The target is a cytosolic protein from the Bacillaceae, or possibly one domain of it.

Target sequence: MKTMYDVQQLLKRFGTFIYTGNRLADLDLMESELKEIKNMNMLQANDYTQALLLVRKEKRRLKQMEERNNDISNGD

The site consists of a loop running from Gly15 to Tyr19, the helical residues Arg13 and Phe14 just before it, and a helical face from Asp26 to Met40 that ends in a loop bearing Asn41 and Met42. The binder is a nanobody, numbered sequentially along its chain.

Starting design: QVQLQESGGGLVQAGGSLRLSCTYSGQTSSIVLVGWFRQAPGKERETVATIWFDDGSTQYADAVKGRFTISRDNAKDTVYLEMNSLKPEDTAVYYCASFRRGYNENAKFNWGQGTQVTVSS

The predicted pose of the binder on its target:
Amino acid sequence: MKTMYDVQQLLKRFGTFIYTGNRLADLDLMESELKEIKNMNMLQANDYTQALLLVRKEKRRLKQMEERNNDISNGD
Amino acid sequence: QVQLQESGGGLVQAGGSLRLSCTYSGQTSSIVLVGWFRQAPGKERETVATIWFDDGSTQYADAVKGRFTISRDNAKDTVYLEMNSLKPEDTAVYYCASFRRGYNENAKFNWGQGTQVTVSS
Repeated sequence: MKTMYDVQQLLKRFGTFIYTGNRLADLDLMESELKEIKNMNMLQANDYTQALLLVRKEKRRLKQMEERNNDISNGD
Repeated sequence: QVQLQESGGGLVQAGGSLRLSCTYSGQTSSIVLVGWFRQAPGKERETVATIWFDDGSTQYADAVKGRFTISRDNAKDTVYLEMNSLKPEDTAVYYCASFRRGYNENAKFNWGQGTQVTVSS
């Protein structure tokens, strides 16, 4: 488990397809589904932890980009 | 929506056998897998066995390997758990659950109501 592509392939195996058109909303759904699969003991703890870290890292990256864009738009 | 109903639980002596049945209905073409799970009093629910509907592959918990067999009869819309060489440690409520295909959805897991299995020494 090394990339967001790997997370998407894992979810695809479970029949989960997430394409809402909003990337942060997609990542929220991915995290919720990973938690459900983990709670069902269908996902080894190491794979869950790696997948969760990847999703949360991507959410942070997008939120930081949005904050920087807002600072630029305010003309500072 | 998928509905699931378990049957076949009961009281059995150690070394005995039971077959559990899980009959599914509703949007059954969307099912990706069916699993058997169990929960003993005061313990977390644990996975016992799973069967994937696309290729028929199966997985088992280490504690039941060689003793339990999961199988599927498509004509009867039923998944079975054959339990042999039962031990008192197998005493639990047994649940079947289905995981269904979904698009932009959470919480696609549907549970049955459970059936009690009690193994006496």

Every structure and binding effect described here comes from computation, with no laboratory measurement behind it. At the start, the binder's CDR3 pairs backbone to backbone with the target's loop, CDR1 and CDR2 gather around the target's Arg13 and Phe14, and framework residues cover its Met40 and Met42. Each mutant is made from the incumbent, the best design so far, and compared with it.

Together, G102N, N104D and N106P push predicted binding downward. In the incumbent's CDR3, Gly102 and Asn104 hydrogen-bond to the backbone of the target's loop, while Asn106 only grazes the helix. The mutant has no reliable docking geometry, and the loss cannot be assigned to one substitution.

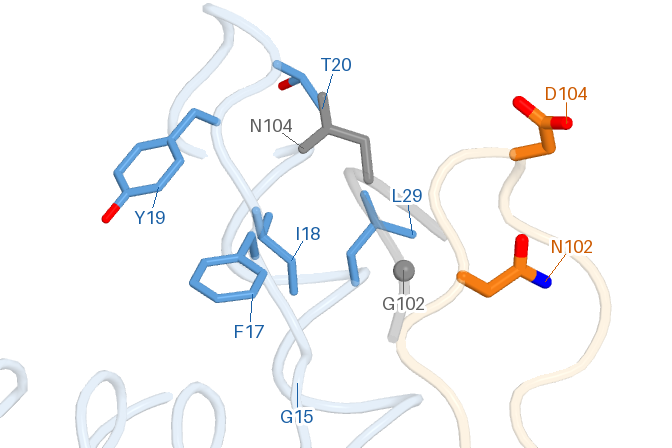
N104D and G102N, laid onto the incumbent's pose near target Gly15, Phe17 and Tyr19, with old side chains gray, new ones orange and target residues blue. In every panel, a dashed line is a polar contact in that particular model; the text goes by what most predictions agree on, which may be fewer bonds.

Modelled affinity after D54F, F99Y and Y103S stands below the incumbent's. Binder Asp54 loses the charge that pairs with target Arg13, Phe99 gains a hydroxyl beside target Phe14, and Tyr103 loses the ring that lies against target Phe17. Any of these could explain why the mutant cannot be placed with confidence.

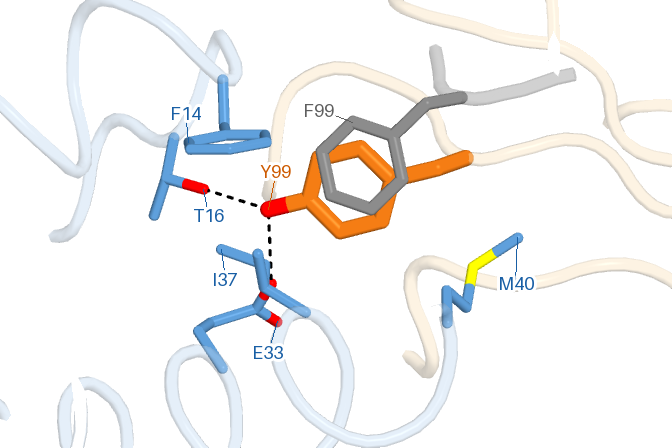
F99Y among target Phe14, Thr16, Glu33, Ile37 and Met40.

The D55L, A97K and N104D mutant shows poorer predicted binding and an uncertain pose. In the incumbent, Asp55 only brushes target Arg13 and Ala97 makes no lasting contact, leaving Asn104 as the one well-engaged residue changed. That does not establish it as the cause, since a lysine at the base of CDR3 could disturb the binder itself.

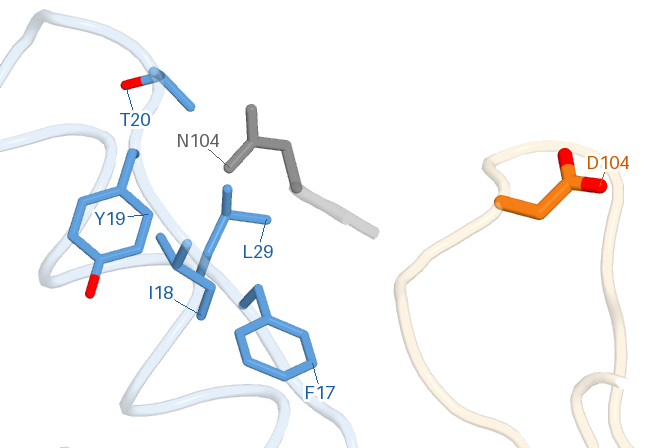
N104D, laid onto the incumbent's pose beside target Phe17, Tyr19 and Thr20.

The combination of R101Y, Y103D and E105L is expected to weaken the complex. Binder Arg101 and Tyr103 both rest on target Phe17, whereas Glu105 hardly reaches target Glu33. No dependable pose emerges, perhaps because aspartate is a poor replacement for a ring against phenylalanine.

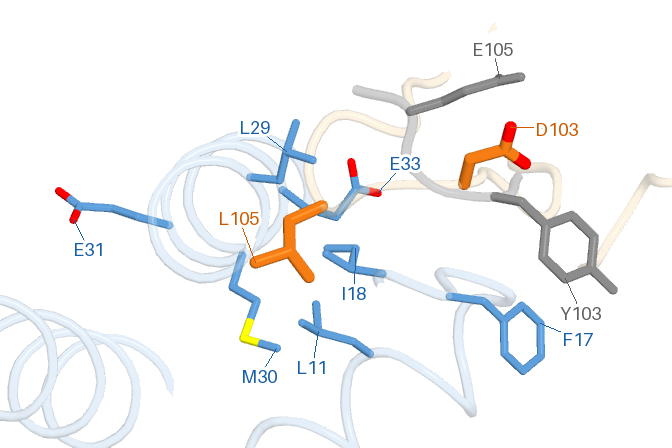
E105L and Y103D, laid onto the incumbent's pose near target Phe17, Leu29 and Glu33.

If G102N is introduced alone, binding is predicted to weaken. Binder Gly102 hydrogen-bonds through its backbone to target Gly15 and Phe17, and with asparagine the docking becomes uncertain. This close pairing probably needs glycine's small size or backbone freedom. The substitution could by itself account for the first mutant's decline.

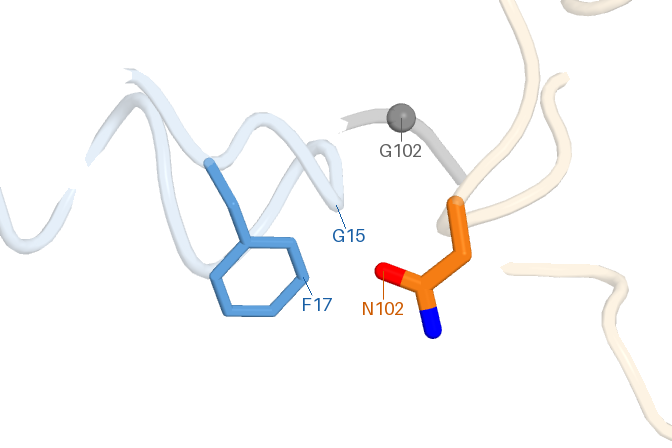
G102N beside target Gly15 and Phe17.

The mutant with D54N, G102E and Y103E is classed by the prediction as affinity-reducing. It neutralizes a partner of target Arg13 and puts two acids where the binder meets target Gly15 and Phe17. Its unresolved pose fits a need for glycine at binder position 102, though the other changes may contribute.

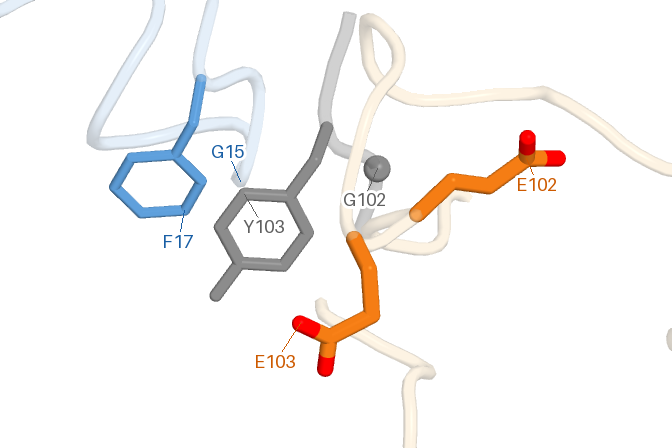
G102E and Y103E, laid onto the incumbent's pose at target Gly15 and Phe17.

W52F with F109W moves computed binding down. In CDR2, Trp52 lies against target Arg13 and Phe14, and in CDR3, Phe109 lies against target Met40. One ring shrinks and the other grows, and without a trustworthy pose their effects cannot be separated.

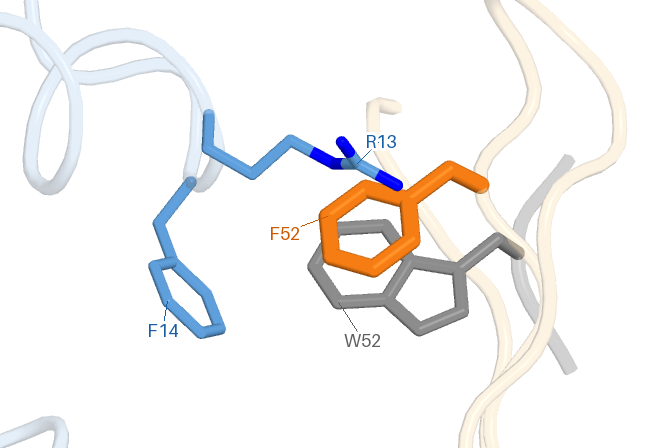
W52F next to target Arg13 and Phe14.

After F99R, N104D and E105R, predicted affinity stands above the incumbent's, and all three are carried forward. Where binder Phe99 only packed against target Phe14, Arg99 keeps that contact, hydrogen-bonds to the Phe14 backbone and Thr16, and forms a salt bridge with Glu33. Binder Asp104 retains the backbone bonds to target Phe17 and Tyr19, although it gives up some packing. Arg105 settles against target Leu29, and binder Trp52 gains a bond to the backbone of target Arg13.

Removing an acid and adding two bases plausibly suits the acidic target helix, but no substitution earns the credit alone. N104D, present in two earlier losing mutants, is evidently tolerable in this company.

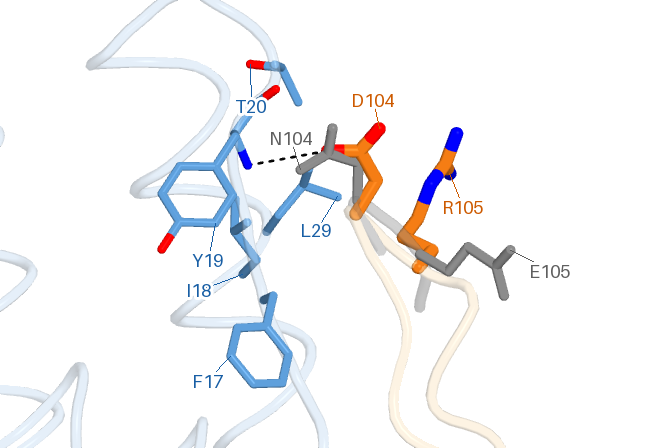
N104D and E105R near target Phe17, Tyr19, Thr20 and Leu29.

The D54S, R100L and R105K mutant shows essentially unchanged binding in the model, so the incumbent stays. Binder Ser54 drops the salt bridge to target Arg13, Lys105 leaves target Leu29, and position 100 remains at the fringe of target Gly15. The lost bridge may be dispensable because binder Asp55 and Ser57 also engage Arg13 in the incumbent.

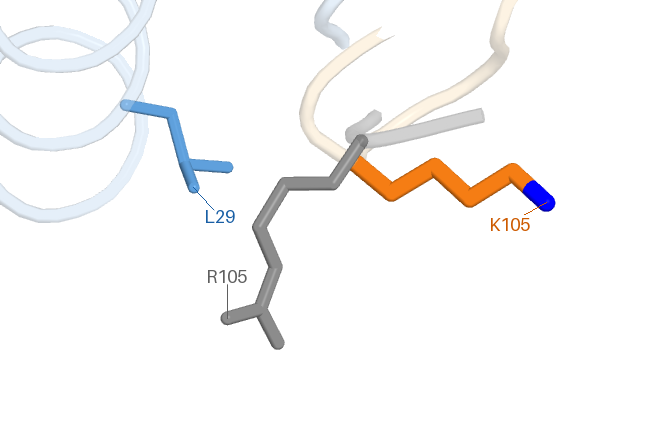
R105K beside target Leu29.

Jointly, L33S, R101N and R105I are expected to weaken the complex severely, and no credible pose remains. Leu33 in CDR1 covers target Phe14 and Met42, Arg101 lies on target Phe17, and Arg105 on target Leu29. Putting a small polar serine against that hydrophobic patch is a likely cost, as is removing two positive charges.

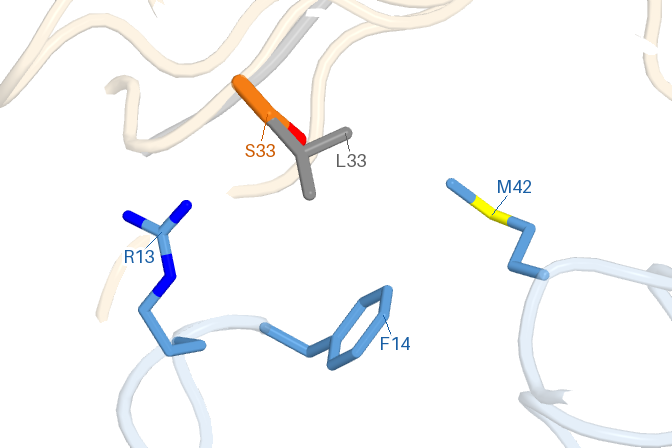
L33S, laid onto the incumbent's pose near target Arg13, Phe14 and Met42.

With D55Y alone, binding is predicted to weaken. Binder Asp55 forms a salt bridge with target Arg13, while tyrosine makes no persistent contact. The binder's Asp54 and Ser57 let go of Arg13 as well, which suggests that Asp55 helps organize the whole polar cluster.

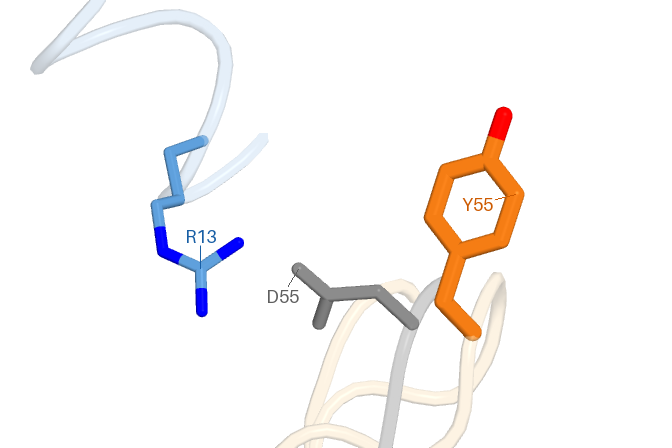
D55Y beside target Arg13.

R100P is computed to be affinity-neutral and is not kept. Either residue only skims target Gly15. Elsewhere, binder Thr47 gains packing on target Met42, while Arg99 and Tyr103 lose packing on target Phe14 and Tyr19. Position 100 appears to ask little of its side chain.

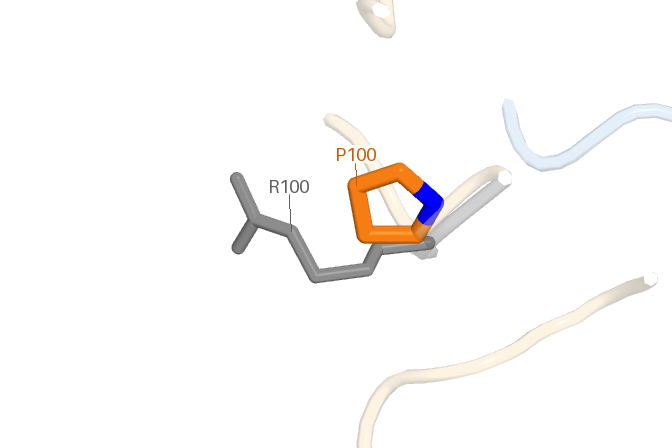
R100P, with no target residue close enough to be drawn.

S57E leaves predicted binding about where it was, and the incumbent stays. The binder's hydrogen bond to target Arg13 becomes a salt bridge. With two aspartates already there, another acid may gain too little to repay the cost of shedding its water.

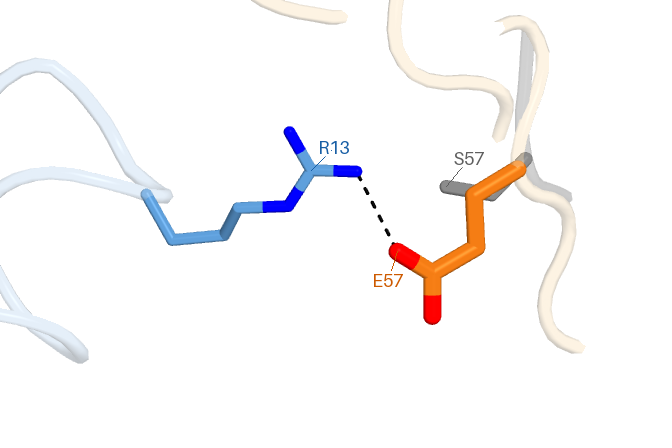
S57E beside target Arg13.

Modelled affinity after T50K, D54L and S57Y falls far below the incumbent's. These CDR2 changes put a long, charged lysine where Thr50 packs against target Met42 and replace two polar partners of target Arg13. The pose is too uncertain to interpret, but burying a charge and dismantling the cluster are both plausible penalties.

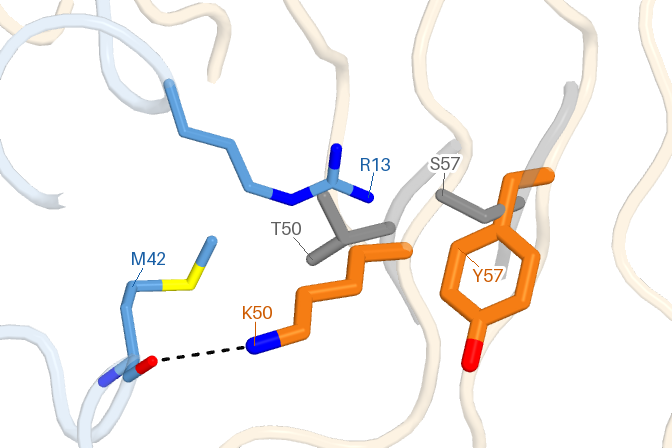
T50K and S57Y near target Arg13 and Met42.

The F109W mutant shows better predicted binding and becomes the incumbent. Tryptophan covers target Met40 and Met42 as phenylalanine did, probably with more surface against these pliable side chains. Binder Arg99 also gains a salt bridge to target Glu36. The earlier loss with this substitution may therefore reflect its partner W52F, although the rest of CDR3 was different then.

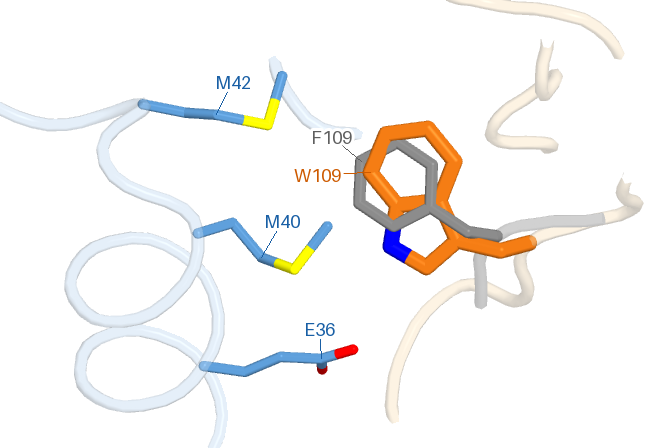
F109W among target Glu36, Met40 and Met42.

R100H together with N106P is expected to strengthen the complex greatly, and both are carried forward. Binder His100 stays marginal to target Gly15, but Pro106 packs against target Leu29, where asparagine had no stable contact. The backbone of binder Ala107 gains a hydrogen bond to target Glu33, and the gain comes despite binder Asp104 approaching the like-charged target Asp26.

Proline may fix CDR3 in a favorable shape, though the pair is not tested separately. Its presence in the first, losing mutant is compatible with this, since that mutant also carried G102N.

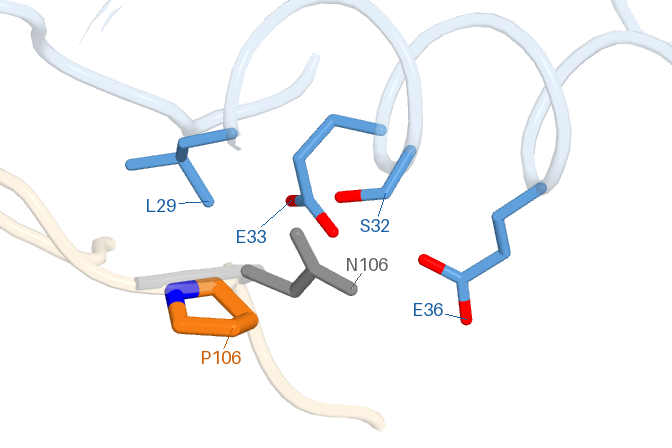
N106P facing target Leu29, Ser32, Glu33 and Glu36.

If R99Y and D104M are introduced, binding is predicted to weaken sharply, with no settled pose. Tyrosine cannot reproduce the salt bridges from binder Arg99 to target Glu33 and Glu36. Methionine removes the charge near target Asp26, but also the short polar side chain next to target Tyr19. Either loss could dominate.

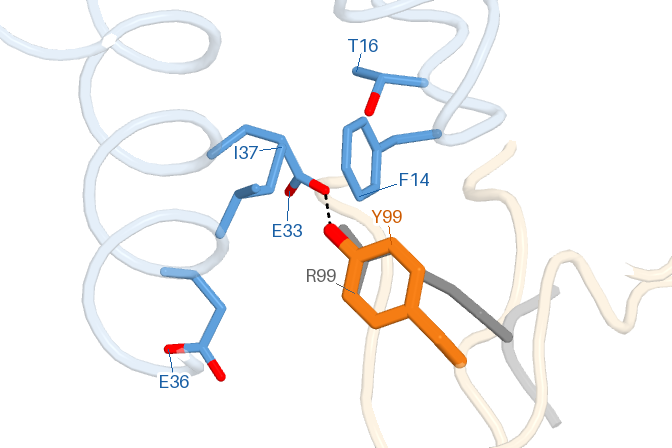
R99Y among target Phe14, Thr16, Glu33, Glu36 and Ile37.

The mutant with D55Y and P106R is classed by the prediction as strongly affinity-reducing. Binder Arg106 trades proline's packing on target Leu29 for a hydrogen bond to Ser32 and salt bridges to Glu33 and Glu36. Meanwhile, binder Tyr55 and Ser57 lose hold of target Arg13. D55Y is already unfavorable alone, so the share due to P106R is unknown, but the new charge pairs do not rescue the mutant.

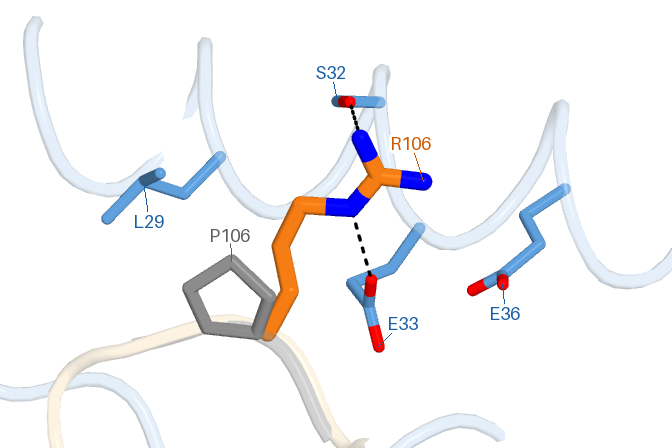
P106R facing target Leu29, Ser32, Glu33 and Glu36.

The best design overall carries F99R, R100H, N104D, E105R, N106P and F109W, all in CDR3. It is predicted to bind far better than the starting design, with a confidently modelled interface.

Final design: QVQLQESGGGLVQAGGSLRLSCTYSGQTSSIVLVGWFRQAPGKERETVATIWFDDGSTQYADAVKGRFTISRDNAKDTVYLEMNSLKPEDTAVYYCASRHRGYDRPAKWNWGQGTQVTVSS

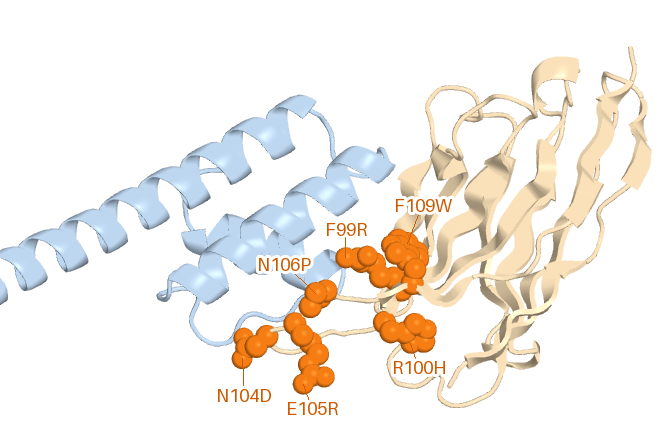
The final complex, with the target pale blue, the binder pale orange and side chains that differ from the start as orange spheres.

The predictions favor a binder that pairs its backbone with target Gly15, Phe17 and Tyr19, using glycine at position 102 and a short polar residue at 104, with Arg101 and Tyr103 lying against Phe17. Along the target's helix, they favor arginine at 99 for Glu33 and Glu36, and proline at 106 for Leu29, although both preferences come from combined substitutions. Tryptophan at 109 suits the target's Met40 and Met42. The binder's Leu33 and Trp52 are best kept against target Phe14, Thr50 against Met42, and Asp55 beside Arg13.

Binder position 100 appears permissive, and 54 and 57 tolerate some polar alternatives. The clearest things to avoid are a side chain at 102 and a bulky neutral residue at 55, while mutants that put polar or charged groups in place of the packing at 33, 50 or 103 also fare poorly. An added salt bridge does not by itself promise better predicted binding.